Design review: a minibinder for a Capsulimonas PadR family regulator

The target is a PadR family transcriptional regulator from Capsulimonas.

Target sequence: MRRELPSGDLPALVLAVLSKGPSYGYAIAREVEALSDQALHMREGSLYPALRVLEQDGLIIGQWAPQTKGADRKVYTLTEAGRKEMVRRTQELRDYATVIHTVLGRIGDAQTA

Starting binder sequence: GLTIEEAEKMTTIELYKAGMELIEDEETRFNIFFIAKQYPRGKDKEAKRQLLKYLKEYLEENQ

Predicted structure:
């Protein structure tokens, strides 16, 4: 099942993709879709606002790279501040997922008593 | 269809709309979207040049 990411989670995933190396909008979207086994879908309309905010906050830097064929691409790289924020946000998501998993498990255990 | 001469007379907004209507390739649609939305203000001439470059290449390949 494909679903759009909630707006709060999208920036953390973008930072995580960029921690693997520089990338541009379409490639970022494809990487997220591939990593999620196509369960997540990222369109340009949702990706652009996330990239804009991350750039405004100094967490990523975008540079227009010339292309021999086709128009220039804006290539993003993670800043030092962006790497620190990526670690913080991804840990927060993992911690939240652990809490949810624990709660759902305890509800299941209570039902078996 | 749209000619290269007609495209050369278009504004940046018109070029963006024409590109999104004519071009089905998803990567290209991402790129023209980003050019239209992300080129700095005051560099509209360069954004137009980039959008026109894409559209001319499409028209030459498909006409």
């Amino acid at each position: 099942m494909r679903r759009e990411l909630p707006s709060g989670d999208l920036p953390a995933l973008v930072l995580a993709v960029l921690s693997k190396g520089p990338s541009y909008g379409y490639a970022i979207a494809r990487e997220v879709e591939a990593l999620s086994d196509q369960a997540l879908h990222m369109r340009e309309g949702s990706l652009y606002p996330a990239l804009r905010v991350l750039e405004q906050d100094g967490l990523i830097i975008g540079q227009w790279a010339p292309q021999t064929k086709g128009a220039d691409r804006k290539v993003y790289t993670l800043t030092e501040a962006g790497r620190k924020e990526m670690v913080r946000r991804t840990q927060e998501l993992r911690d939240y997922a652990t809490v949810i998993h624990t709660v759902l498990g305890r509800i299941g255990d209570a039902q078996t008593a | 269809g749209l000619t290269i001469e007609e495209a050369e007379k278009m504004t940046t907004i018109e070029l963006y709309k024409a590109g999104m209507e004519l071009i089905e390739d998803e990567e290209t649609r991402f790129n023209i979207f980003f050019i239209a939305k992300q080129y700095p203000r005051g560099k509209d001439k360069e954004a137009k040049r980039q959008l026109l470059k894409y559209l001319k290449e499409y028209l030459e390949e498909n006409q």

Nothing here is measured in a lab: all structures and outcomes are computed predictions.

The first candidate is E27M, in the binder's third helix. The starting design, the initial template, has no reliable pose, so E27 has no assignable partners. Following E27M, the complex is predicted to be less stable. The pose remains uncertain, leaving no contacts to explain the decline.

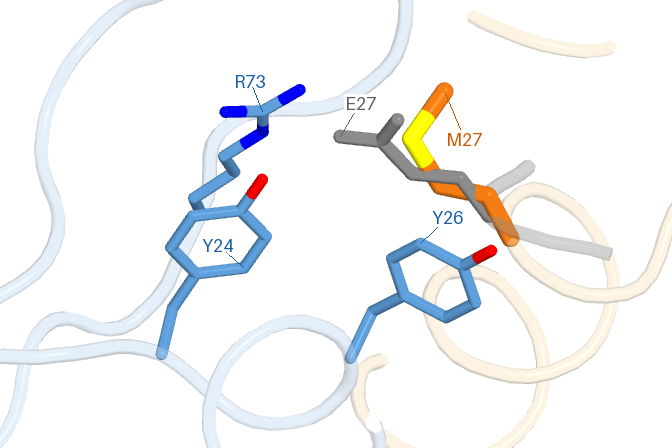
Binder substitution E27M beside target Y24, Y26 and R73, with the old side chain gray, the new one orange and target residues blue. In every panel, a dashed line is a polar contact in that particular model; a bond that most other predictions lack is treated as absent in the text.

E27L replaces the same glutamate with a branched hydrophobic residue. This variant's predicted binding underperforms the template's. Again no clear pose emerges, though both results suggest that the acid is worth keeping.

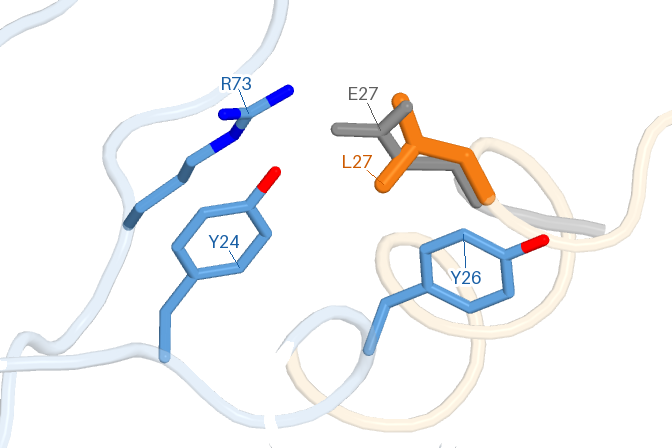
Binder E27L beside target Y24, Y26 and R73.

Q38D puts a short acid at the end of that helix, where the glutamine likewise has no defined contacts. Here predicted binding improves greatly, and Q38D becomes the template. The binder now adopts a definite pose. D38 forms a salt bridge with target K74 and hydrogen bonds with target Y48 and W64, packing against all of them. These interactions probably anchor the helix and outweigh the like charge of nearby target E55.

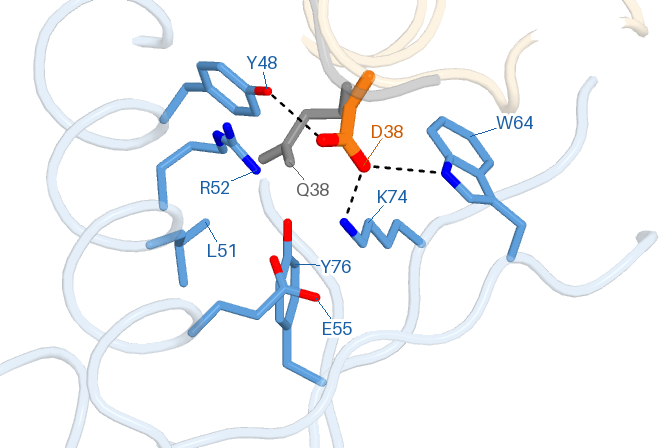
Binder Q38D among target Y48, L51, R52, E55, W64, K74 and Y76.

Next is I35L/Y54F. Binder I35 rests on target W64, while Y54, in the fourth helix, lies against target A71 and hydrogen bonds to its backbone. In predicted binding, the variant is severely impaired. L35 still meets W64 and also reaches A71, while F54 keeps the packing without the hydrogen bond. These modest differences do not explain so large a loss, and neither substitution can be singled out.

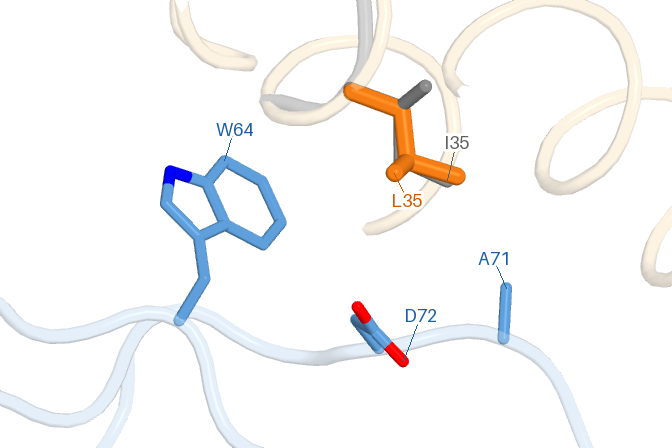
Binder I35L beside target W64, A71 and D72.

F33R changes a binder ring that sits against target E44, G45 and Y48. Relative to the template, it makes the modelled interaction much weaker, and the pose becomes unreliable. Although arginine could in principle pair with E44, the surface beside G45 and Y48 seems to need a flat, nonpolar partner.

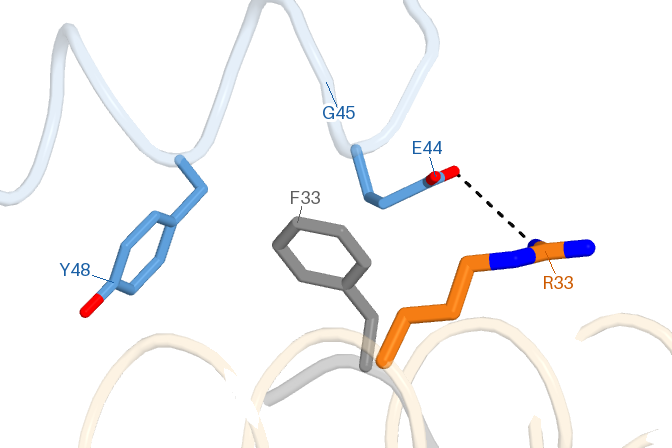
Binder F33R beside target E44, G45 and Y48.

P40N alters the loop after the binder's third helix, where proline touches target W64. Following P40N, the computed complex is less stable. Asparagine finds no lasting partner, and the binder loses its hydrogen bonds from K37 to target Y48 and from Y39 to target D72. Binder R41 also moves near the like charge of target R52. Proline's constrained backbone may hold this loop in register.

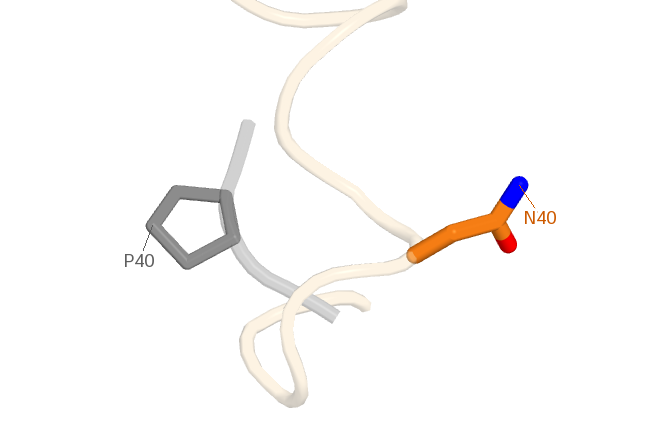
Binder P40N, with the old binder laid onto the new pose and no target residue close enough to draw.

E26L/N31D changes the early part of the third helix. Binder E26 contacts target Y26 and lies near the acidic target E33, while N31 has no consistent partner. The variant's predicted binding outperforms the template's, and both substitutions are carried forward. L26 packs against target Y26 and R43, and D31 forms a salt bridge with target R73. Relieving a repulsion and adding an ion pair are both plausible benefits, but their shares cannot be separated.

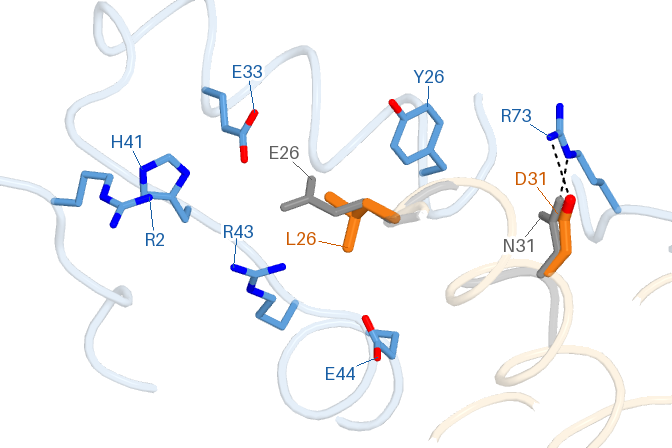
Binder E26L/N31D among target R2, Y26, E33, H41, R43, E44 and R73.

F30Y adds a hydroxyl to a binder ring nestled among target G25, Y26, A29, R43, E44 and L47. Predicted binding holds steady, so the template keeps F30. Tyrosine preserves the packing and adds hydrogen bonds to the backbone of target M42 and E44. These may only repay the cost of taking the hydroxyl out of water.

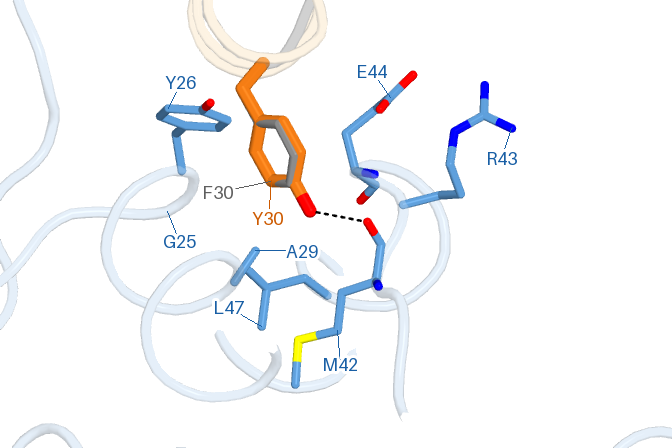
Binder F30Y among target G25, Y26, A29, M42, R43, E44 and L47.

F30G/D38V removes that ring and also replaces the binder aspartate that engages target Y48, W64 and K74. Binding-wise, the variant is predicted to be heavily impaired, with no dependable pose. Glycine cannot fill the pocket and tends to loosen helices, while valine cannot make the carboxylate's polar bonds. Either might account for the loss.

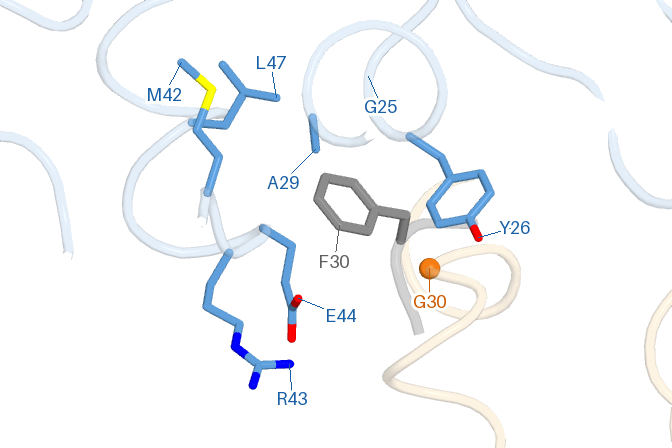
Binder F30G, with the variant laid onto the earlier pose, among target G25, Y26, A29, M42, R43, E44 and L47.

F34K/I35T makes neighboring binder positions polar. F34 lies against target Y48, L51 and Y76, and I35 against target W64. Relative to the template, the pair makes the predicted interaction far weaker, and no trustworthy pose remains. Placing a charge against aromatic and aliphatic side chains is probably costly, though threonine's poorer cover of W64 could also contribute.

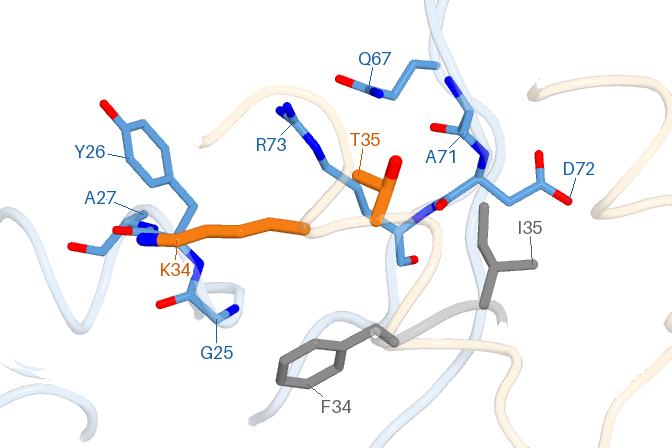
Binder F34K/I35T, with the variant laid onto the earlier pose, shown with target G25, Y26, A27, Q67, A71, D72 and R73.

R29G removes the binder side chain that forms a salt bridge with target E44. Following R29G, the modelled complex is much less stable. Glycine only grazes E44. The binder also loses contacts from M20 to target E44, F30 to target L47 and D38 to target W64. The ion pair likely helps seat the whole helix, and glycine's flexibility may add to the damage.

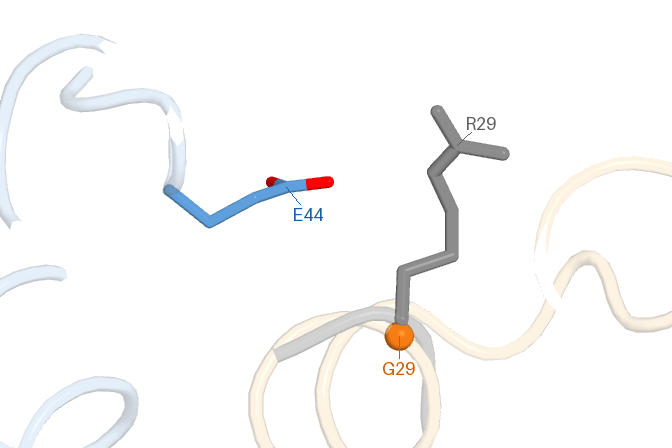
Binder R29G beside target E44.

M20R, in the binder's second helix, replaces a methionine that leans on the same target E44. This variant's predicted binding falls far short of the template's, and its placement becomes uncertain. With binder R29 already pairing with E44, another arginine may crowd and repel it, or disrupt packing that methionine supplies.

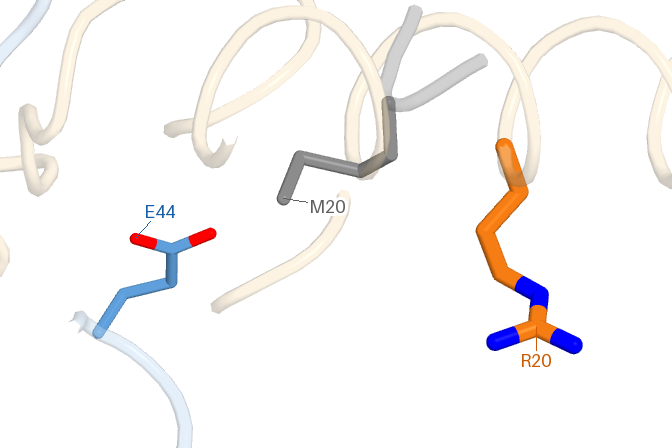
Binder M20R, with the variant laid onto the earlier pose, beside target E44.

P40I tries a hydrophobic replacement for the binder proline that touches target W64. Predicted binding deteriorates sharply, and the model no longer settles on a pose. Since polar and nonpolar replacements both lose ground, proline's shape and backbone restraint probably matter more than hydrophobicity alone.

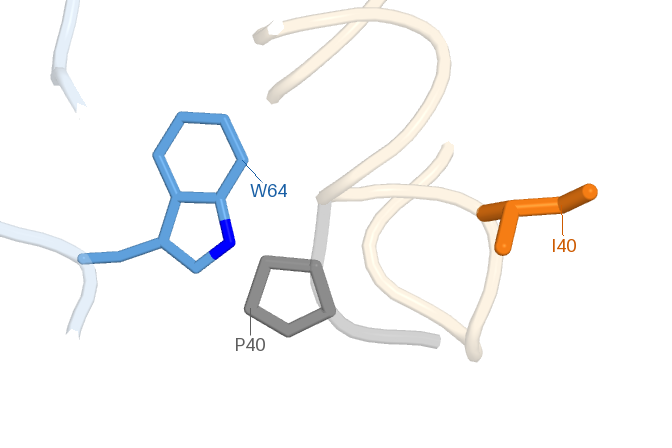
Binder P40I, with the variant laid onto the earlier pose, beside target W64.

Y54M replaces the binder tyrosine that contacts target A71 and hydrogen bonds to its backbone. In predicted binding, the variant is improved, and Y54M joins the template. Methionine retains the A71 packing without the hydrogen bond. Elsewhere, binder R29 gains packing against target E44, while Q50 loses touch with A71. A flexible side chain may fit this target loop better than a ring. The hydrogen bond appears dispensable, which casts suspicion on I35L in the earlier pair, although F54 is never tested alone.

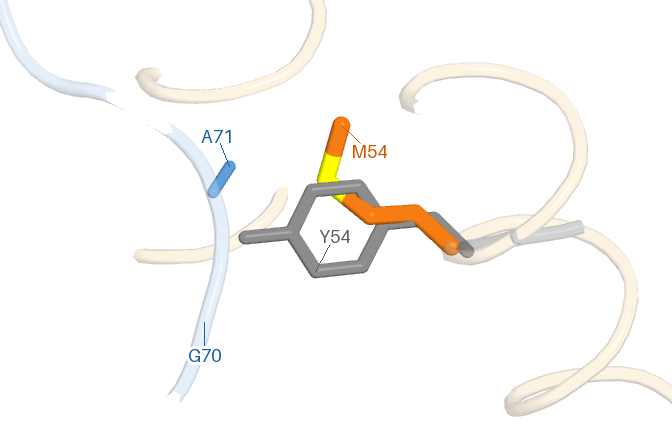
Binder Y54M beside target G70 and A71.

R29S/I35L changes the binder arginine that pairs with target E44, close to target R43, and the isoleucine on target W64. Relative to the template, it makes the computed interaction much weaker. Serine scarcely reaches E44, while leucine stays on W64. As with R29G, binder M20 loses target E44 and F30 loses target L47. That resemblance suggests the missing arginine could suffice, but I35L may contribute.

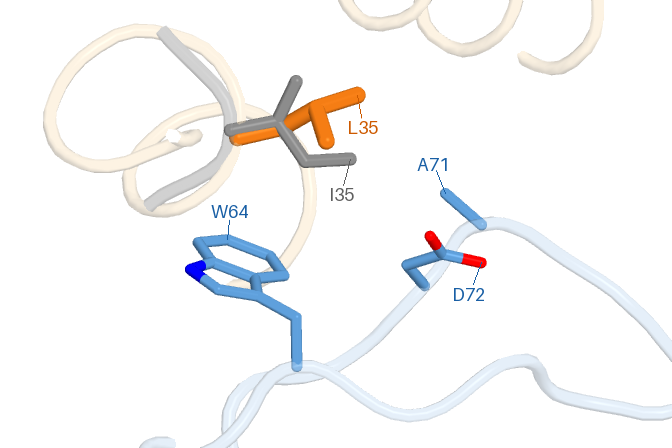
Binder I35L beside target W64, A71 and D72.

L26I changes the branching of the binder residue resting on target Y26. Following L26I, the complex is predicted to be about equally stable, and the template keeps leucine. Isoleucine makes the same contact, although binder R29 loses its packing on target E44. The position seems tolerant of either aliphatic shape.

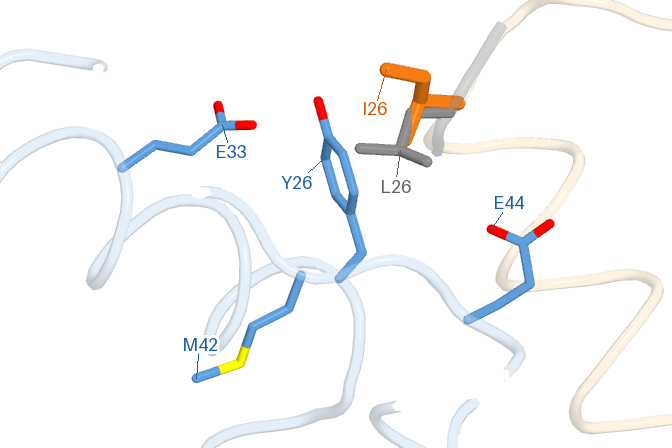
Binder L26I beside target Y26, E33, M42 and E44.

In E27W/Y39K, the outgoing binder E27 touches target Y26 and forms a salt bridge with target R73. Y39 lies against target W64 and D72 and hydrogen bonds to the latter. The variant's predicted binding is far below the template's, with no credible pose. Tryptophan gives up the ion pair and lysine gives up the aromatic packing, so either could be responsible.

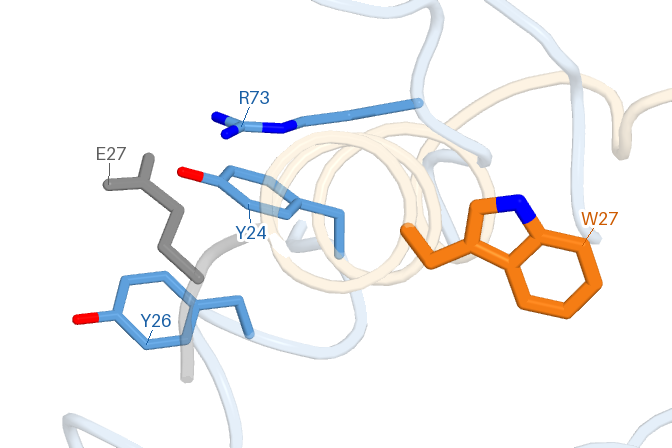
Binder E27W, with the variant laid onto the earlier pose, beside target Y24, Y26 and R73.

The best design overall is E26L/N31D/Q38D/Y54M. It has a confidently modelled interface and is predicted to bind far better than the start.

Final binder sequence: GLTIEEAEKMTTIELYKAGMELIEDLETRFDIFFIAKDYPRGKDKEAKRQLLKMLKEYLEENQ

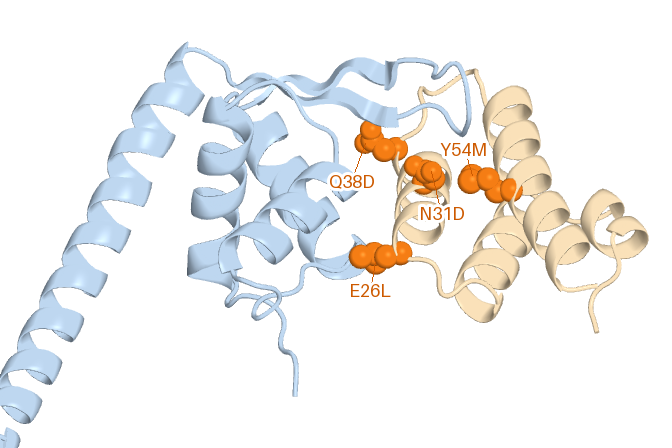
The final complex, with the target pale blue, the binder pale orange and side chains that differ from the start as orange spheres.

The predictions favor a binder whose third helix presents aromatic rings flanked by well-placed charges. Binder position 30 takes phenylalanine or tyrosine in the pocket between target Y26 and L47, while F33 and F34 cover the surface around target Y48. The clearest gain is aspartate at 38, facing target K74, Y48 and W64. Arginine at 29 serves target E44, and acids at 27 and 31 serve target R73, though D31 is tested only alongside L26.

Around that core, the predictions favor leucine or isoleucine at binder position 26, methionine at 20 and 54, and proline at 40. I35 and Y39 are worth retaining against target W64, although their replacements appear only in pairs. The changes to avoid are putting positive charges in place of the nonpolar contacts, shortening R29, making position 27 hydrophobic and replacing the loop proline.